# Fitting a nanobody to the helices of a DUF4296 protein

A helical surface that mixes exposed leucines with glutamates poses a chemical problem: a binder must cover the greasy patches without stripping water from charges it cannot pair. Here that surface belongs to a DUF4296 domain-containing protein from Lewinellaceae, and the binder is a nanobody. Every structure and outcome below comes from prediction, with nothing measured in the lab.

Target sequence: MHPKIFILILFGAVLTAGCGEKQEKLLIDEDKLVNILAEVHMAEGEMETVNMSDRDTLGKSLYQLIMTHYGVRREDFDQTMIILREDPDRLERVYEKVLDKLSKIQAQYPDKN

Starting nanobody: QVQLVESGGGLVQAEGSLRLSCLVSGDDIRLSIMGWYRQAPGKQREFVARIDDSDNTFYADSVRGRFTISKDNSKKTLYLQMGSLQPEDTAVYYCRLLPNLGYWGQGTQVTVSS

A model of the two together, with the target as the first chain:
Amino acid sequence: MHPKIFILILFGAVLTAGCGEKQEKLLIDEDKLVNILAEVHMAEGEMETVNMSDRDTLGKSLYQLIMTHYGVRREDFDQTMIILREDPDRLERVYEKVLDKLSKIQAQYPDKN
Amino acid sequence: QVQLVESGGGLVQAEGSLRLSCLVSGDDIRLSIMGWYRQAPGKQREFVARIDDSDNTFYADSVRGRFTISKDNSKKTLYLQMGSLQPEDTAVYYCRLLPNLGYWGQGTQVTVSS
Repeated sequence: MHPKIFILILFGAVLTAGCGEKQEKLLIDEDKLVNILAEVHMAEGEMETVNMSDRDTLGKSLYQLIMTHYGVRREDFDQTMIILREDPDRLERVYEKVLDKLSKIQAQYPDKN
Repeated sequence: QVQLVESGGGLVQAEGSLRLSCLVSGDDIRLSIMGWYRQAPGKQREFVARIDDSDNTFYADSVRGRFTISKDNSKKTLYLQMGSLQPEDTAVYYCRLLPNLGYWGQGTQVTVSS
């Protein structure tokens, strides 16, 4: 095995952020993306409860249902996530909204109708 | 506007059977975007079963082989046939519409006595 050259990439990424980047346009509206990501996280939790042989098929089915419902292509979702990985502050803000939605979904059954 | 009404719960002895129904009202509802979940007292809500557009079924390992999910699109009804019930299956059972995170039914209580 070739020795892995440990490179301190963190400093390089910070230095290259100074190009006056205005936020790259996302292919999916941010509010819609927050809903999609909340659904995706629930779907991933669901896949963990089934046996391993069913997870790939269930995952493909759930992703297709989510993308179809929100009217987005899987490719546009994947590209959106690539864009967000390059903008950590934006990604953090998006995930704060996703976590807020997920906490509301995980609430116990309400006592009042 | 969507309404979900679960029914069919009740008290049953261990090894017994129940059939749950979820009647869906509203336009443009696809049963394949729904599933069954349950919540026991003091526990988090957990996935039970799902059926997709190709009639593939998926079950949590805890219920595989004992529960059967099915649907009747003409009646807008999702079903859960529960067999070989055990006290651990005691919970409120919910149907859920996937794409709108807040669309849950009111639930139906299933209580399995030993």

Numbering runs sequentially along each chain, without an antibody scheme.

In the starting model, binder Arg50 and Arg96 form salt bridges with target Glu46 and Glu39, respectively. Binder Ile33 rests on target Leu65, and binder Phe58 on target Thr57 and Leu58. This design is the first running best.

## Round 1

For Phe58Thr with Tyr59Lys, the predicted effect on binding is unfavorable, and both are dropped. The variant has no reliable placement on the target. In CDR2, the Phe58 ring covered target Thr57 and Leu58, whereas Tyr59 only grazed the target. Losing that cover is the likelier cause, though the pair cannot be separated.

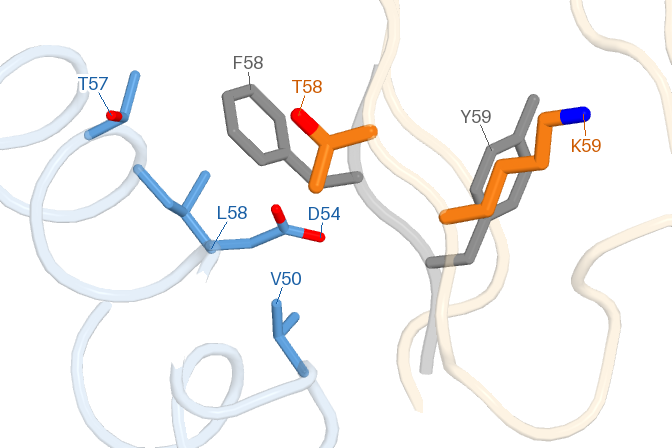
Phe58Thr and Tyr59Lys near target Val50, Thr57 and Leu58, with old side chains gray, new ones orange and target residues blue. These views use one predicted model apiece and draw its polar contacts as dashes; a bond that most other predictions lack is treated as absent in the text.

## Round 2

The Arg96Asn, Pro99Ala variant is predicted to perform on par with the running best, which stays. In CDR3, Asn96 gives up the salt bridge to target Glu39, and Ala99 lacks proline's backbone hydrogen bonds to target His69 and Tyr70. The contacts do not explain why this costs so little.

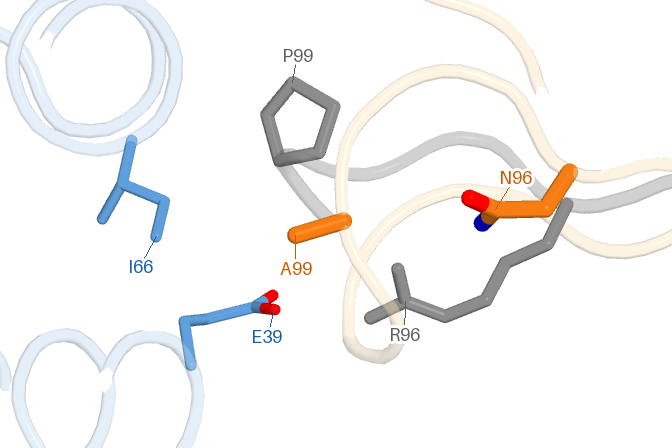
Pro99Ala and Arg96Asn near target Glu39 and Ile66, with the old binder laid onto the new pose.

## Round 3

With Asn100Asp, predicted binding gets better, giving a new running best. Asn100 in CDR3 merely brushed target Glu39, while Asp100 reaches it through a backbone hydrogen bond. Two carboxylates would ordinarily repel, so the benefit may come from how the loop sits.

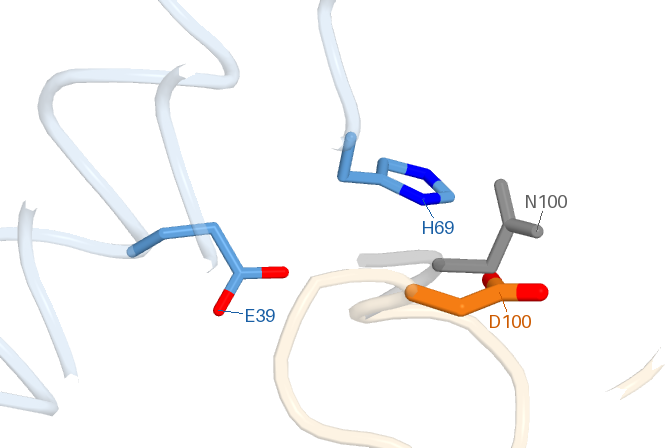
Asn100Asp beside target Glu39 and His69.

## Round 4

Phe58Ser, Gly102Asn and Tyr103Leu are expected to weaken the complex greatly, and none is kept. No convincing pose emerges. Binder Gly102 and Tyr103 had no steady target contact, so suspicion again falls on losing the ring over target Thr57 and Leu58.

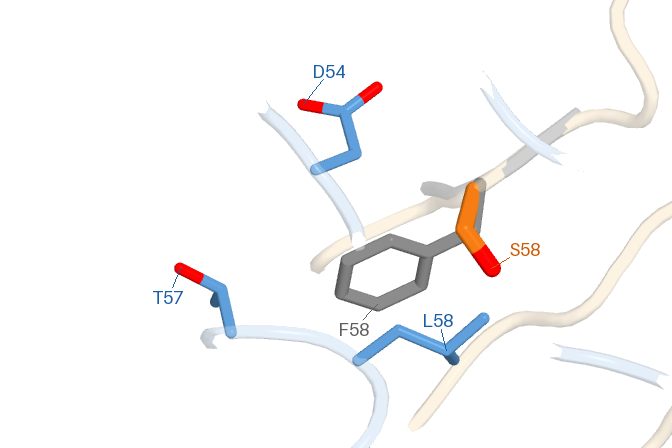
Phe58Ser near target Asp54, Thr57 and Leu58, with the variant laid onto the earlier pose.

## Round 5

Ile33Val, Asp53Glu and Asp100Ile produce much weaker predicted binding and are discarded. The pose becomes uncertain. Valine shortens the CDR1 side chain that lay on target Leu65, and isoleucine displaces the aspartate that helped in round 3. Either could matter; binder Asp53 had no stable contact to lose.

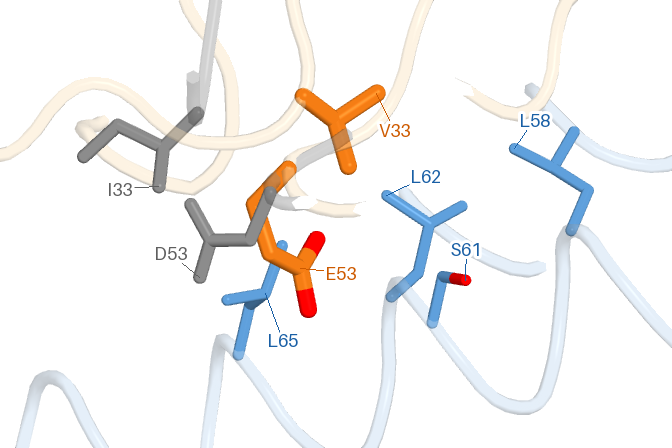
Ile33Val and Asp53Glu near target Ser61, Leu62 and Leu65.

## Round 6

Prediction places Pro99Tyr level with the running best, so it is not adopted. Proline lay against target Leu65 and His69; tyrosine instead meets target Met42 and makes a backbone hydrogen bond to Glu39. Binder Arg64 gains a salt bridge to target Asp54, while binder Leu101 leaves target Glu39. The exchanges seem to cancel.

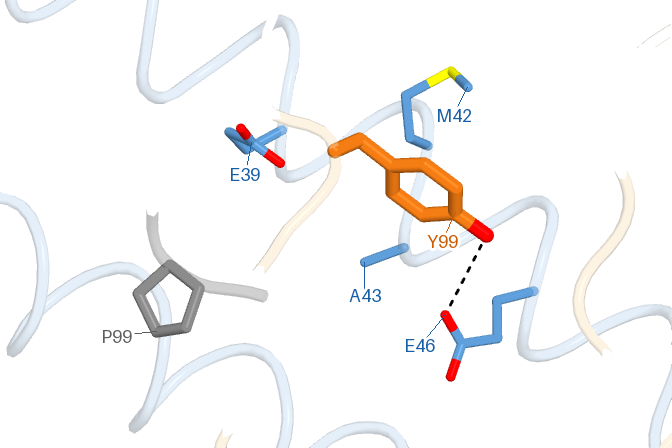
Pro99Tyr near target Glu39, Met42 and Glu46, with the old binder laid onto the new pose.

## Round 7

For Asp52Asn, Arg96Ser and Tyr103Phe, the computed verdict is strongly unfavorable, and the running best stands. The variant finds no dependable pose. Binder Asp52 hydrogen-bonded to target Ser61, and an amide may serve less well there. Binder Arg96 was by now only skimming target Met42, and blame remains unassigned.

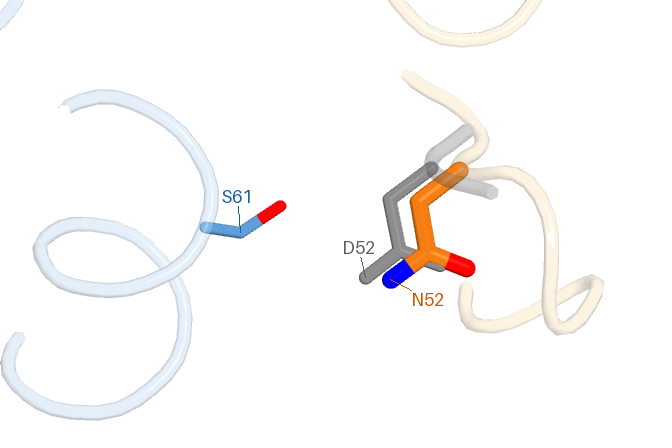
Asp52Asn near target Ser61, with the variant laid onto the earlier pose.

## Round 8

Pro99Thr performs about as well as the running best in the prediction and is left behind. Threonine loses the packing on target Leu65 but stays against His69, adding a backbone hydrogen bond to it. Binder position 99 appears tolerant of quite different side chains.

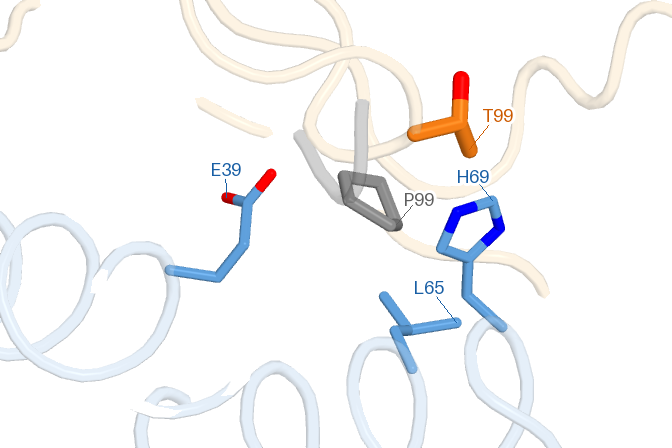
Pro99Thr beside target Glu39, Leu65 and His69.

## Round 9

With Asp100Arg, predicted binding gets far worse, so aspartate stays. Arginine might look like a natural partner for target Glu39, yet no credible pose remains. Aspartate's bond to that residue ran through the backbone, and a long cation may simply not suit this turn of CDR3.

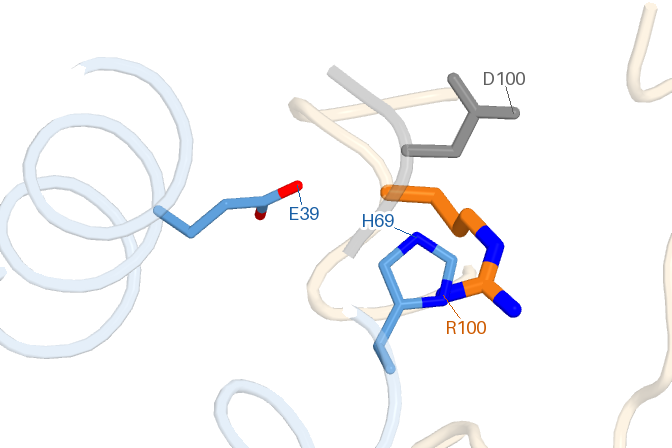
Asp100Arg near target Glu39 and His69.

## Round 10

Ile33Leu, Phe58Trp and Pro99Gly are expected to strengthen the complex greatly, and all enter the running best. Trp58 keeps the packing on target Thr57 and Leu58, extends it to Ser61 and hydrogen-bonds to Thr57. An indole suits such a patch, offering both a broad face and a donor. Leu33 stays on target Leu65, and Gly99 makes a backbone hydrogen bond to target Glu39.

The pose also shifts: binder Leu98 settles against target Glu39, Ile66 and His69, while binder Asp61 loses a hydrogen bond to target Asn51. Tryptophan is an attractive explanation, but the credit belongs to the set.

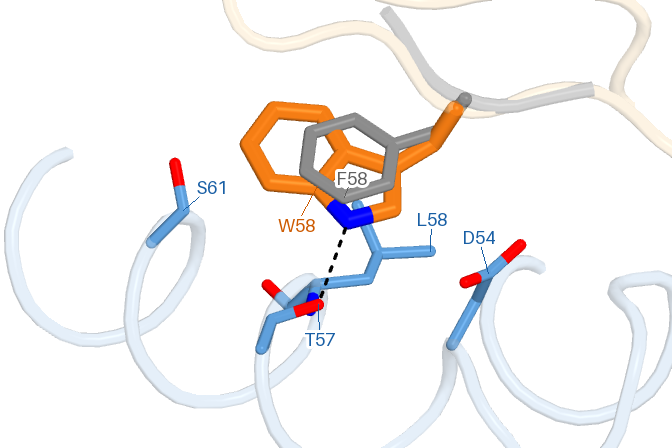
Phe58Trp beside target Asp54, Thr57, Leu58 and Ser61.

## Round 11

Trp58His, Arg96Asn and Gly102Lys yield much weaker predicted binding and are rejected. The binder can no longer be placed with confidence. Histidine is smaller and more polar than the indole on target Leu58. Asn96, tolerated in round 2, removes a salt bridge to target Glu39 that may matter more in the shifted pose.

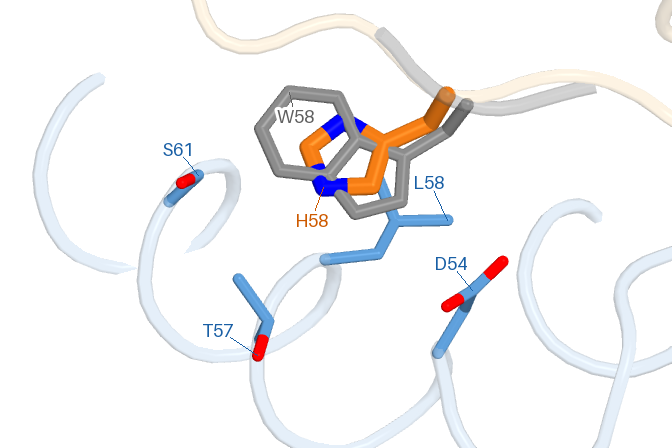
Trp58His near target Thr57, Leu58 and Ser61.

## Round 12

Prediction puts Leu33Phe, Arg50Tyr and Leu98Lys far below the running best, which is retained. Phe33 still touches target Leu65. Tyr50 lies on target Leu58 and Leu62 and hydrogen-bonds to Ser61, but surrenders the salt bridge to Glu46. Lys98 takes that over, abandoning leucine's place against target Glu39, Ile66 and His69. Apparently, pairing the glutamate from elsewhere does not make up for the disruption.

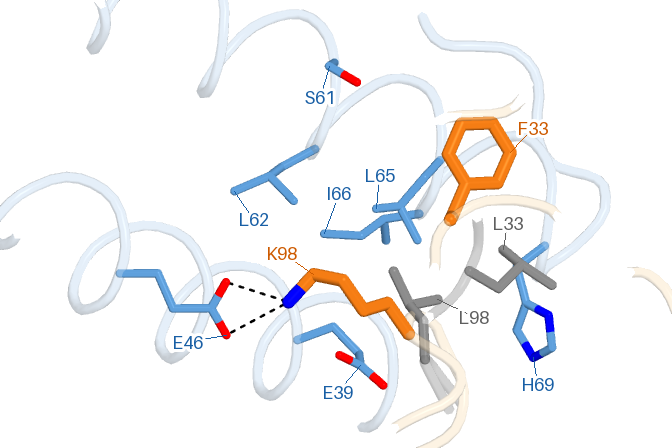
Leu98Lys and Leu33Phe among target Glu39, Glu46, Leu62, Leu65 and His69.

## Round 13

For Arg50Ser, Asp100Phe and Tyr103His, the prediction is strongly unfavorable, and none carries forward. Ser50 reaches neither target Glu46 nor Leu62, and Phe100 lies on target His69. Binder Arg96 picks up Glu46, so a substitute salt bridge again brings no rescue, although losing Asp100 could also explain the drop.

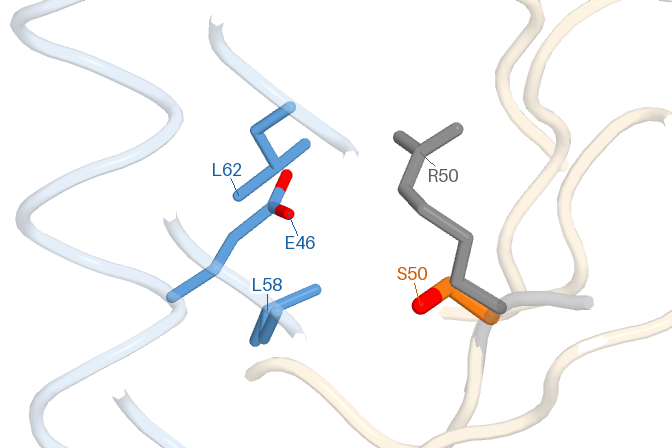
Arg50Ser near target Glu46, Leu58 and Leu62.

## Round 14

The Arg30Leu, Trp58Gln, Leu101His variant is predicted to perform far worse than the running best and is set aside. Its position on the target is unresolved. Binder Arg30 hardly made contact, but glutamine removes the ring from target Leu58, and histidine replaces a leucine nestled among target Asn35, Ala38, Glu39, Lys101 and Ile105.

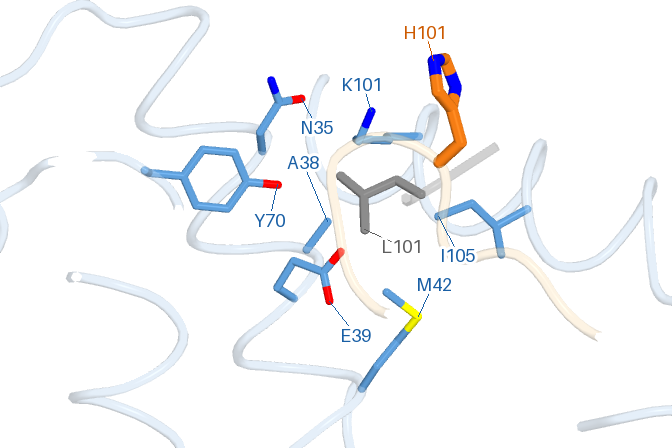
Leu101His near target Asn35, Ala38, Glu39, Lys101 and Ile105.

## Round 15

With Gly99Ser and Leu101Asp, predicted binding improves, and the pair joins the running best. Ser99 loses the backbone bond to target Glu39, and Asp101 trades leucine's packing for a backbone hydrogen bond to target Gln108. Meanwhile, binder Asp100 gains a hydrogen bond to target Asn35, and binder Leu33 reaches target His69. The loop seems to find a better polar fit, perhaps helped by the nearby positive charge of target Lys101.

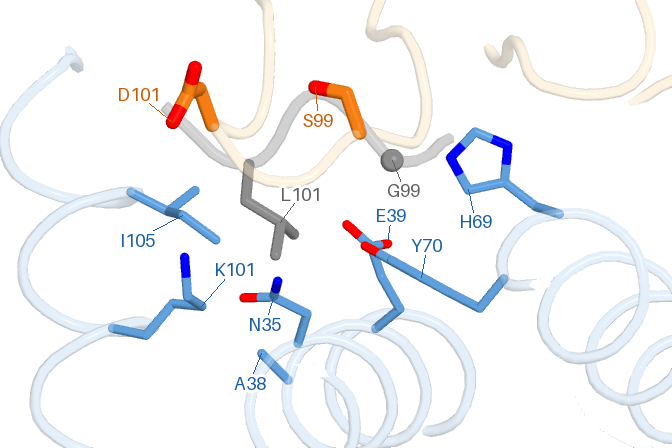
Leu101Asp and Gly99Ser near target Asn35, Glu39, Tyr70 and Lys101.

## Round 16

Asp52Thr and Tyr59Phe are expected to weaken the complex and are not kept. Before and after, these positions only graze target Ser61 and Val50, respectively. Farther away, binder Asp101 loses its bond to target Gln108 and binder Leu98 gains packing on target Tyr70. The local contacts offer no explanation.

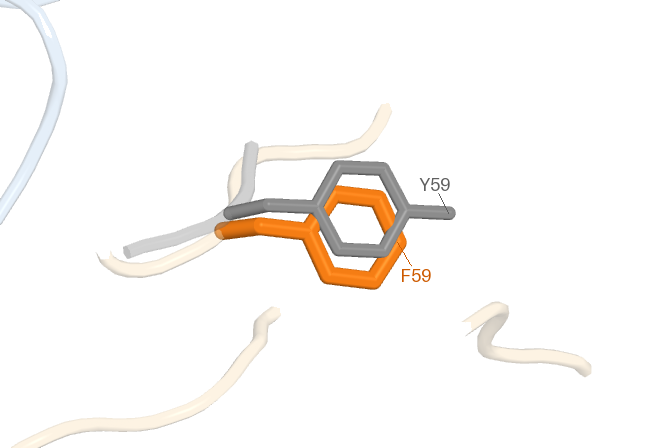
Tyr59Phe, with no target residue close enough to be drawn.

## Round 17

Asp52Pro, Tyr59Asp and Leu98His give much weaker predicted binding, leaving the running best unchanged. No trustworthy pose is found. Histidine brings polarity where leucine lay against target Glu39, Leu65 and His69, and proline may distort CDR2.

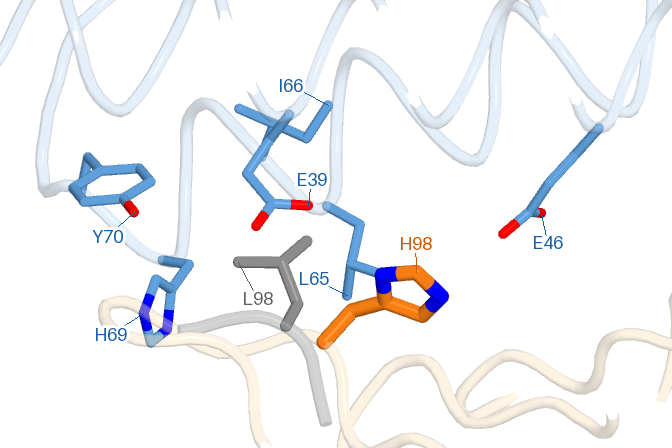
Leu98His near target Glu39, Leu65 and His69, with the variant laid onto the earlier pose.

## What this target wants

The overall best comes from round 15 and carries Ile33Leu, Phe58Trp, Pro99Ser, Asn100Asp and Leu101Asp. It has a confidently modelled interface and is predicted to bind far better than the start.

Final nanobody: QVQLVESGGGLVQAEGSLRLSCLVSGDDIRLSLMGWYRQAPGKQREFVARIDDSDNTWYADSVRGRFTISKDNSKKTLYLQMGSLQPEDTAVYYCRLLSDDGYWGQGTQVTVSS

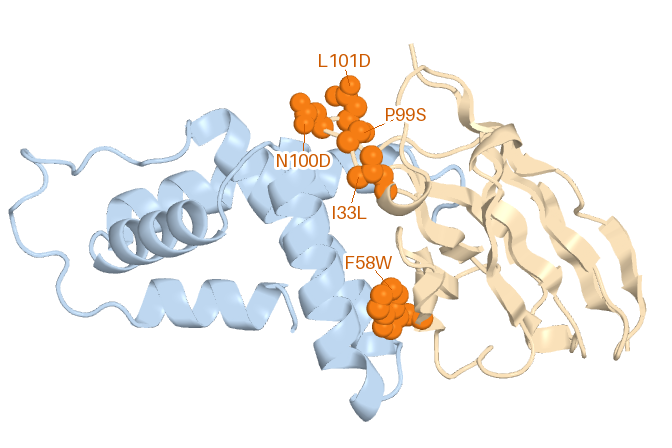
The final complex, with the target pale blue, the binder pale orange and side chains that differ from the start as orange spheres.

The predictions favor a large aromatic at binder position 58, with tryptophan covering target Thr57, Leu58 and Ser61. They favor leucines at binder 33 and 98 against target Leu65 and His69, and arginines at binder 50 and 96 opposite target Glu46 and Glu39, although Arg96 proves dispensable in one early variant. The untouched framework contributes too, with Tyr37 and Phe47 on target Glu46 and Trp104 on target Ile105, Gln108 and Tyr109.

In CDR3, position 99 is permissive, while aspartate is favored at 100, where it finally hydrogen-bonds to target Asn35 and Tyr70. Aspartate also works at 101 alongside Ser99.

The clearest thing to avoid is arginine at binder 100. The predictions also disfavor smaller polar residues at 58, polar ones at 98, and replacing Arg50 or Asp52, though those warnings all rest on combined replacements.